A nanobody against PRTRC system protein C

The target is PRTRC system protein C from Betaproteobacteria: MSLTPVAVRRIFIYNGRTLPDPDPQMAPEAVKQFYSAIHADLTNAAVEGGNFEGDTQTYEFRRGVGTKG

The starting nanobody (VHH) is: QVQLVESGGGMVQPGGSLRLSCAASGFTFSSSALSWVRRAPGKGPEWVSVIDKNGTRTDYADSVKGRFTISRDNAKNTLYLQMNSLKPEDTALYYCAKLTEEDDEADVYWGQGTQVTVSS

Folding the sequences together gives this model.
């Protein structure tokens, strides 16, 4: 139950790994591109999820097979 | 202790150019990937560009592609952002960031930022 706006803890999942949130105001697509510096295949990954479990919002970066563009 | 210090910001007119620098210390610079992120007035942080540890792979936000060039000089522990054809919407505080991954844990460290103002 949310009584007032609460700081949402976000986590980002890639290949079963949890990537910390670099800035809570950074859009998830930007977070994906930010982490592409150390995970090159994120460049073409999709941002999925955004589901809440308690106060935690979970995003997943999912890479498709091959480049589609 | 990790330190990232941005410089090179300033005021320019539309169409102008600036070169930002990020001087790094307190870590092995050549083992880290680096990024530029900006925060415009009234907006959240926007990713701008990334460069891998060797400088061989770079990528850019669509809004800056063809105008901005990220580079690094590992001998000088310095990250650069060459900004050409600047537009008013490029006005922002520009931060460099260090990304390191050890044992499935990513670490992110931020500089203090350097202000870029593009205004006629």
């Amino acid at each position: 139950m949310s009584l007032t706006p609460v700081a949402v803890r976000r986590i980002f999942i890639y290949n079963g790994r949890t990537l910390p949130d670099p800035d809570p105001q950074m859009a998830p697509e930007a977070v994906k591109q930010f982490y592409s510096a150390i995970h090159a295949d994120l460049t073409n990954a999709a941002v999925e999820g955004g589901n809440f479990e308690g106060d935690t919002q979970t995003y997943e970066f999912r890479r498709g097979v091959g480049t589609k563009g | 202790q990790v330190q990232l210090v941005e410089s090179g910001g300033g005021m320019v007119q539309p169409g102008g150019s600036l070169r930002l620098s990020c001087a790094a210390s307190g870590f092995t610079f050549s083992s880290s990937a680096l990024s530029w992120v900006r925060r415009a007035p009234g907006k959240g942080p926007e990713w701008v560009s990334v460069i891998d540890k060797n400088g061989t792979r770079t990528d850019y936000a669509d809004s800056v592609k063809g105008r901005f060039t990220i580079s690094r000089d590992n001998a000088k522990n310095t990250l650069y952002l060459q900004m050409n054809s600047l537009k008013p919407e490029d006005t922002a505080l520009y931060y460099c960031a260090k990304l390191t991954e050890e044992d499935d844990e990513a670490d992110v460290y931020w500089g203090q930022g350097t202000q870029v103002t593009v205004s006629s």

The site combines a helical stretch of the target, including Phe34, Tyr35, Ala37 and Ile38, with a loop spanning Pro20 to Met26 and a strand bearing Arg17. Binder framework and CDR residues surround target Phe34, while CDR3 reaches across to Arg17. Residues are numbered sequentially along each chain, without an antibody scheme. All structures and binding effects here are computed rather than measured.

1. Variant Ala106Met is predicted to behave as a binder equivalent to the starting design. In CDR3, alanine touches target Pro20, and methionine extends to Tyr35 and Ile38 as well. The wider contact brings no evident gain, so the starting design stays.

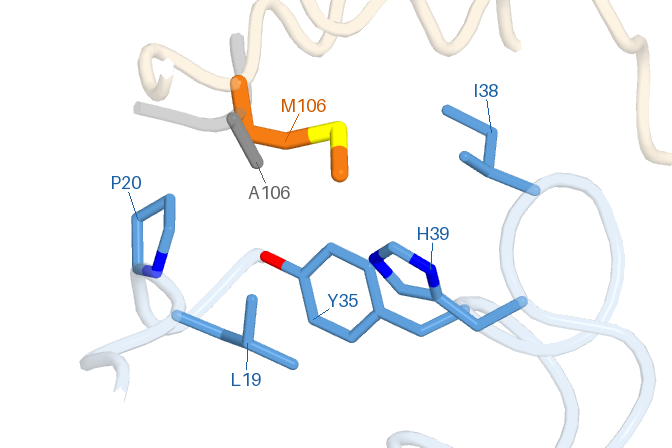
Ala106Met near target Pro20, Tyr35 and Ile38, with the old side chain gray, the new one orange and target residues blue. Here and below, any dashes link polar atoms that lie close in one sampled model; only those that persist from model to model count as bonds in the text.

2. The model says Arg57Asn/Glu101Tyr weakens the interface. Arg57 in CDR2 hydrogen-bonds to the target backbone at Ser36 and Ala37, while Glu101 in CDR3 bonds to target His39 and leans on Ile38. Neither replacement can be placed reliably, so loss of those bonds is only a possible cause. The pair is dropped.

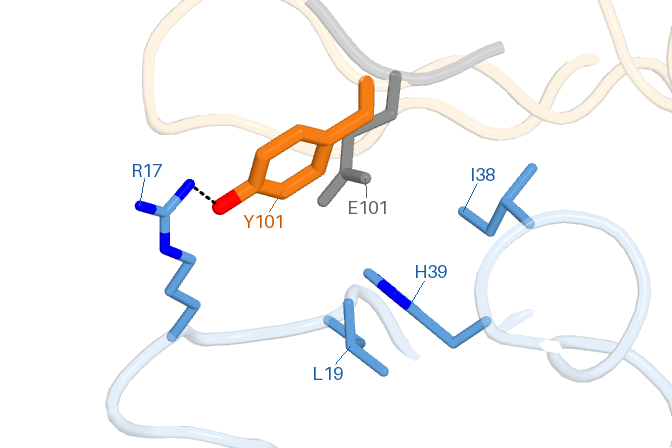
Glu101Tyr near target Arg17, Ile38 and His39.

3. Should Leu99Ile be adopted, the target is expected to be held far more tightly. Both isomers at this CDR3 position meet target Phe34, Tyr35 and Ile38, so the contacts alone do not explain the gain. Isoleucine branches closer to the backbone and may fit this hydrophobic patch more snugly. This becomes the best design so far.

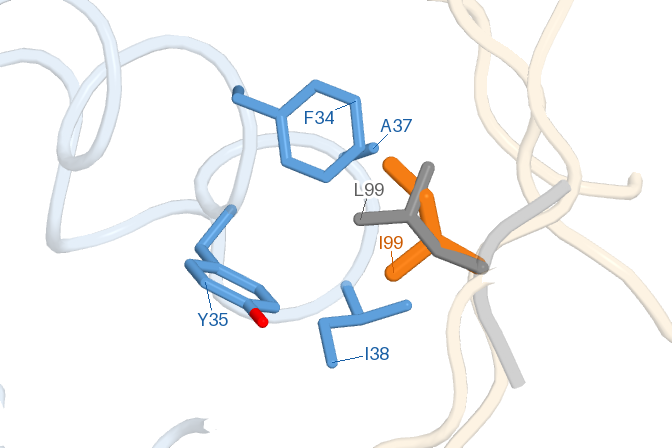
Leu99Ile beside target Phe34, Tyr35 and Ile38.

4. Following Ser31Asp, the nanobody is predicted to bind about as strongly as before. Neither residue at this CDR1 position makes lasting contact with the target, which probably leaves the new charge without a partner there. Serine stays.

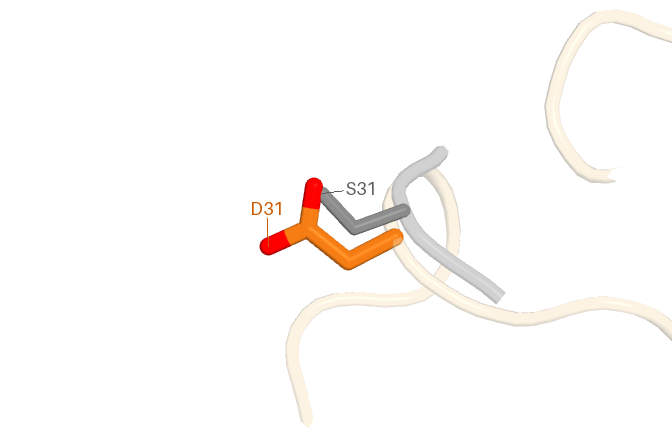
Ser31Asp, with no target residue close enough to draw.

5. Variant Ile99Val behaves in the model as a compromised binder. Valine still reaches target Phe34, Tyr35 and Ile38, but binder Val50 loses its contact with Phe34. Valine has the branching of isoleucine with one carbon fewer, suggesting that the patch needs length as well as shape. Ile99 is retained.

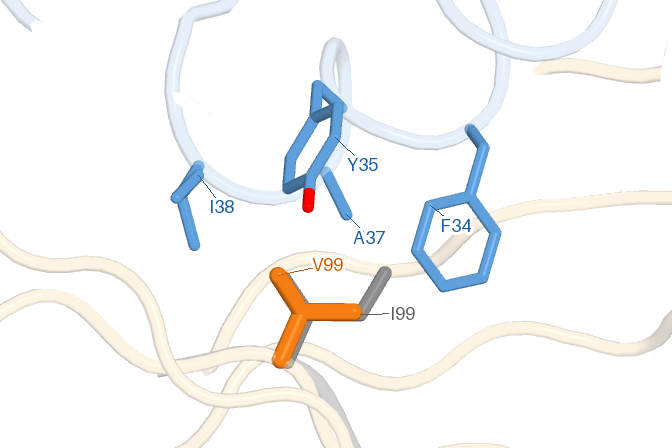
Ile99Val beside target Phe34, Tyr35 and Ile38.

6. According to the model, Val50Thr weakens the interface. In CDR2, valine lies against target Phe34 and Ala37, whereas threonine keeps only Ala37. A hydroxyl probably suits this nonpolar surface less well than a methyl group, and a new contact between binder Glu101 and target Ile38 does not compensate. Valine stays.

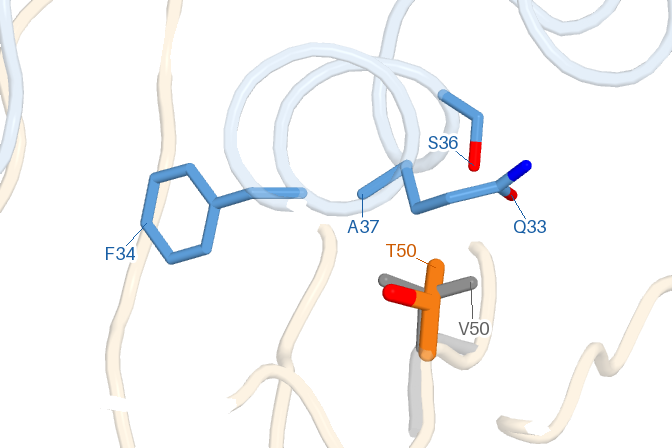
Val50Thr next to target Phe34 and Ala37.

7. Should Val50Trp/Arg57Asn be adopted, the target is predicted to be held more weakly. Tryptophan hydrogen-bonds to target Ser36 and still touches Ala37, but gives up Phe34. The short asparagine loses arginine's hold on the target backbone and Ala40, while binder Glu101 again picks up target Ile38. Either swap could be responsible, and neither is kept.

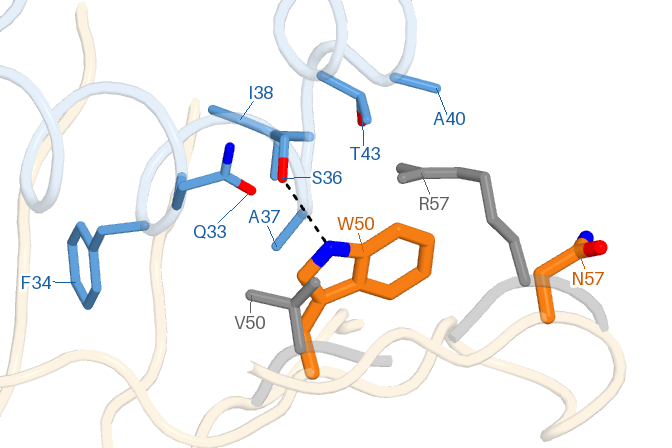
Val50Trp/Arg57Asn with target Phe34, Ser36, Ala37 and Ala40.

8. Following Asp52Val/Ala106Met, the nanobody is computed to bind more weakly. In CDR2, valine settles against target Ala37, which aspartate only grazes. Methionine adds target Leu19 and Tyr35 to Pro20, and binder Asp104 loses its salt bridge to target Arg17. Ala106Met alone is neutral in round 1, which casts suspicion on Asp52Val or the combination, though the background differs. Both are dropped.

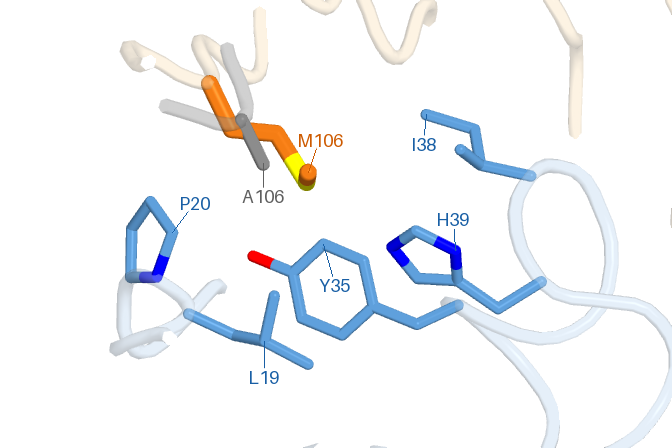
Ala106Met beside target Leu19, Pro20 and Tyr35.

9. Variant Ser32Ala/Ala106Ile is predicted to behave as an improved binder. Position 32 in CDR1 has no persistent target contact before or after, while isoleucine at 106 keeps target Pro20 and adds Ile38. That hydrophobic contact is a plausible source of the gain, but neither swap is tested alone. Both enter the best design so far.

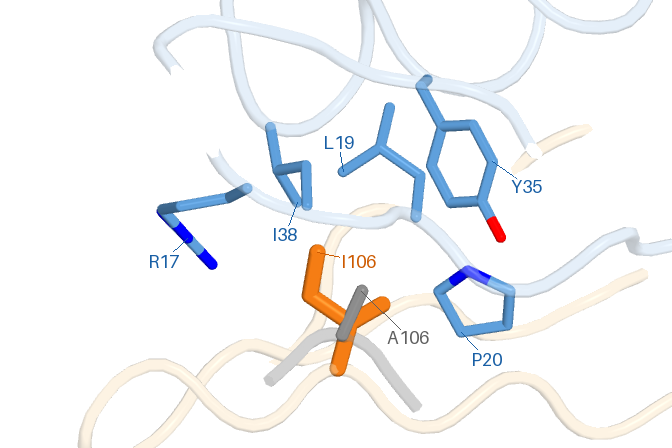
Ala106Ile near target Pro20 and Ile38.

10. The model says Ile99Leu/Glu101Asp loosens the interface. Leucine keeps target Phe34 and Tyr35 but trades Ile38 for Ala37, and binder Ile106 gains contact with target Arg17. Glu101 by now forms a salt bridge with target Arg17 and a hydrogen bond with His39, and aspartate preserves both. Together with round 3, this points to leucine as the likelier cause. The pair is set aside.

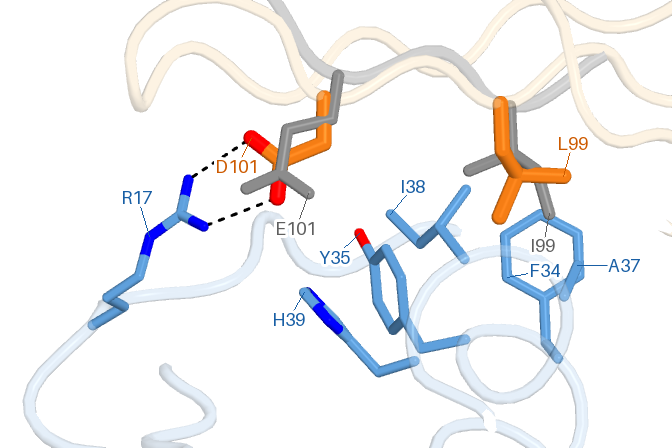
Ile99Leu/Glu101Asp with target Arg17, Phe34, Ala37, Ile38 and His39.

11. With Glu101Ser/Asp104Trp in place, the target is expected to be held more weakly. Serine loses the links to target Arg17 and His39 and merely brushes Ile38. Asp104 in CDR3 rests against target Arg17 with a backbone hydrogen bond, whereas tryptophan hardly meets it. Removing both acids near a positive charge probably costs binding, though their shares cannot be separated. Both acids stay.

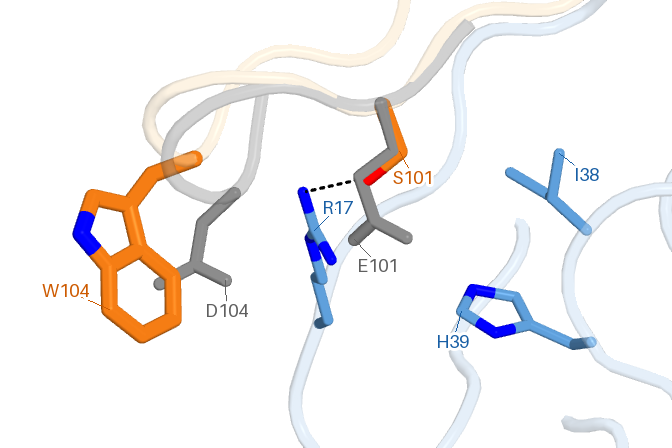
Glu101Ser/Asp104Trp near target Arg17, Ile38 and His39.

12. Following Ile106Trp, predicted binding is far weaker. Tryptophan keeps target Pro20, leaves Ile38 and spreads over Leu19, Tyr35 and His39. Hydrogen bonds disappear between binder Glu101 and target His39, and between binder Trp110 and the backbone of target Pro22. The bulky ring seems to push the surrounding interface out of register, and isoleucine is retained.

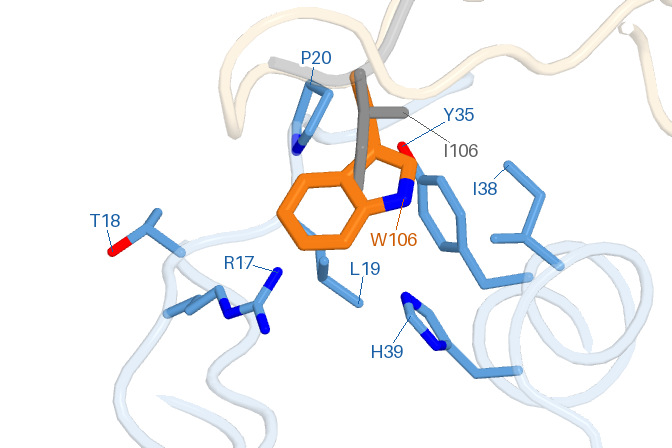
Ile106Trp among target Leu19, Pro20, Tyr35, Ile38 and His39.

13. Variant Leu34Phe behaves in the model as an improved binder. This CDR1 residue of the binder only skims target Ala37 in either form, so direct contacts do not explain the result. The larger ring might steady the nanobody's own structure beneath the binding surface. The swap joins the best design so far.

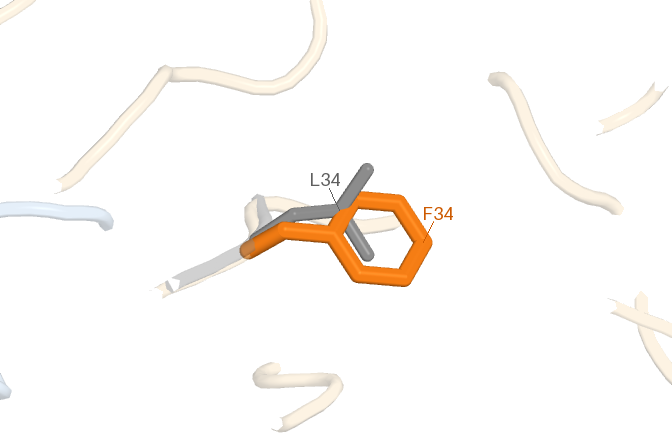
Binder swap Leu34Phe, with no target residue near enough to draw.

14. The model indicates that Val108Ala weakens the interface. In CDR3, valine touches target Phe34 and Tyr35, while alanine reaches only Phe34. Binder Ile106 picks up Tyr35, but the smaller residue probably still leaves this aromatic surface less well covered. Valine stays.

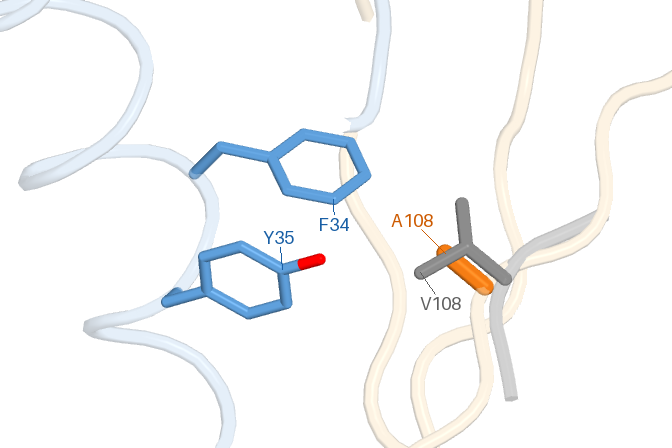
Val108Ala beside target Phe34 and Tyr35.

15. Should Ser35Tyr be adopted, the target is predicted to be held far more weakly. The small CDR1 serine sits directly against target Phe34, and the tyrosine variant yields no trustworthy bound arrangement. Crowding is a reasonable inference, though no contacts are available to confirm it. Serine is retained.

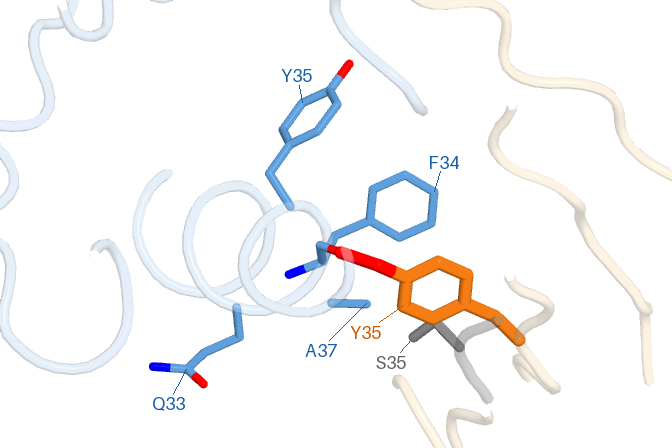
Binder swap Ser35Tyr near target Gln33, Phe34, Tyr35 and Ala37.

16. Following Arg57His/Asp104His, the nanobody is expected to bind about as strongly as before. His57 keeps target Ala40 and the backbone hydrogen bond to Ser36, but loses the bond to Ala37. His104 gives up aspartate's salt bridge to target Arg17 and scarcely reaches that residue. These links appear dispensable here, unless the swaps offset each other. The best design so far is unchanged.

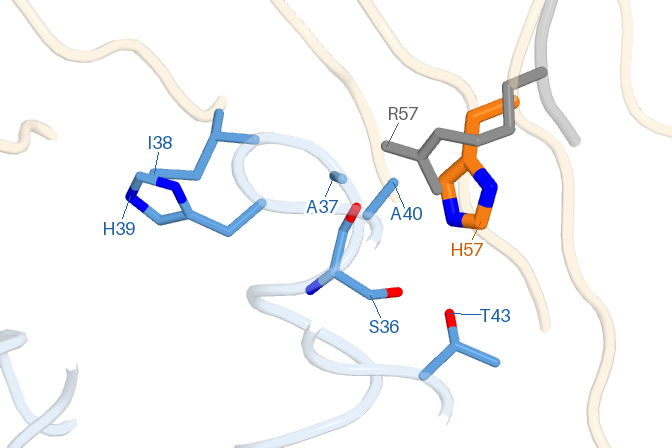
Arg57His near target Ser36, Ala37 and Ala40.

The best design overall is that of round 13. It carries Ser32Ala/Leu34Phe/Leu99Ile/Ala106Ile and is predicted to bind far better than the start, with a confidently modelled interface.

Its sequence is: QVQLVESGGGMVQPGGSLRLSCAASGFTFSSAAFSWVRRAPGKGPEWVSVIDKNGTRTDYADSVKGRFTISRDNAKNTLYLQMNSLKPEDTALYYCAKITEEDDEIDVYWGQGTQVTVSS

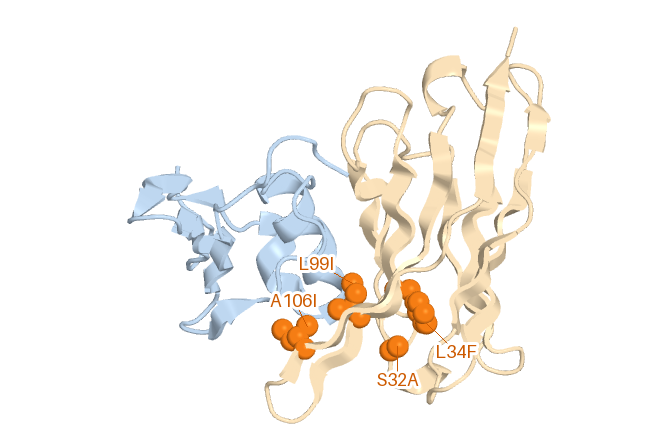
The final complex, with the target pale blue, the binder pale orange and the side chains that differ from the start as orange spheres.

The predictions favor a closely fitted, mostly hydrophobic cradle around target Phe34, built from binder Ser35, Val37, Trp47, Val50, Ala97, Ile99, Val108 and Trp110. The clearest preference is at binder position 99, where isoleucine outranks both leucine and valine. Valine is preferred to polar threonine at 50 and to smaller alanine at 108. Isoleucine at 106, spanning target Pro20 and Ile38, is favored in company with binder Ala32. Phenylalanine at binder position 34 also helps, apparently indirectly.

Around this core, the favored designs keep an acid at binder position 101, facing target Arg17 and His39, and a side chain at 57 that can hydrogen-bond to the target backbone at Ser36. The salt bridge from binder Asp104 seems less important. Framework Arg39 and Pro45 engage the target loop around Asp23 and Gln25, although no swap tests them.

The predictions argue most strongly against large aromatic residues at binder positions 35 and 106, and also against removing the acids at 101 and 104 together. Reaching more of this target is not enough: the models favor side chains that fit the available space and leave the neighboring contacts intact.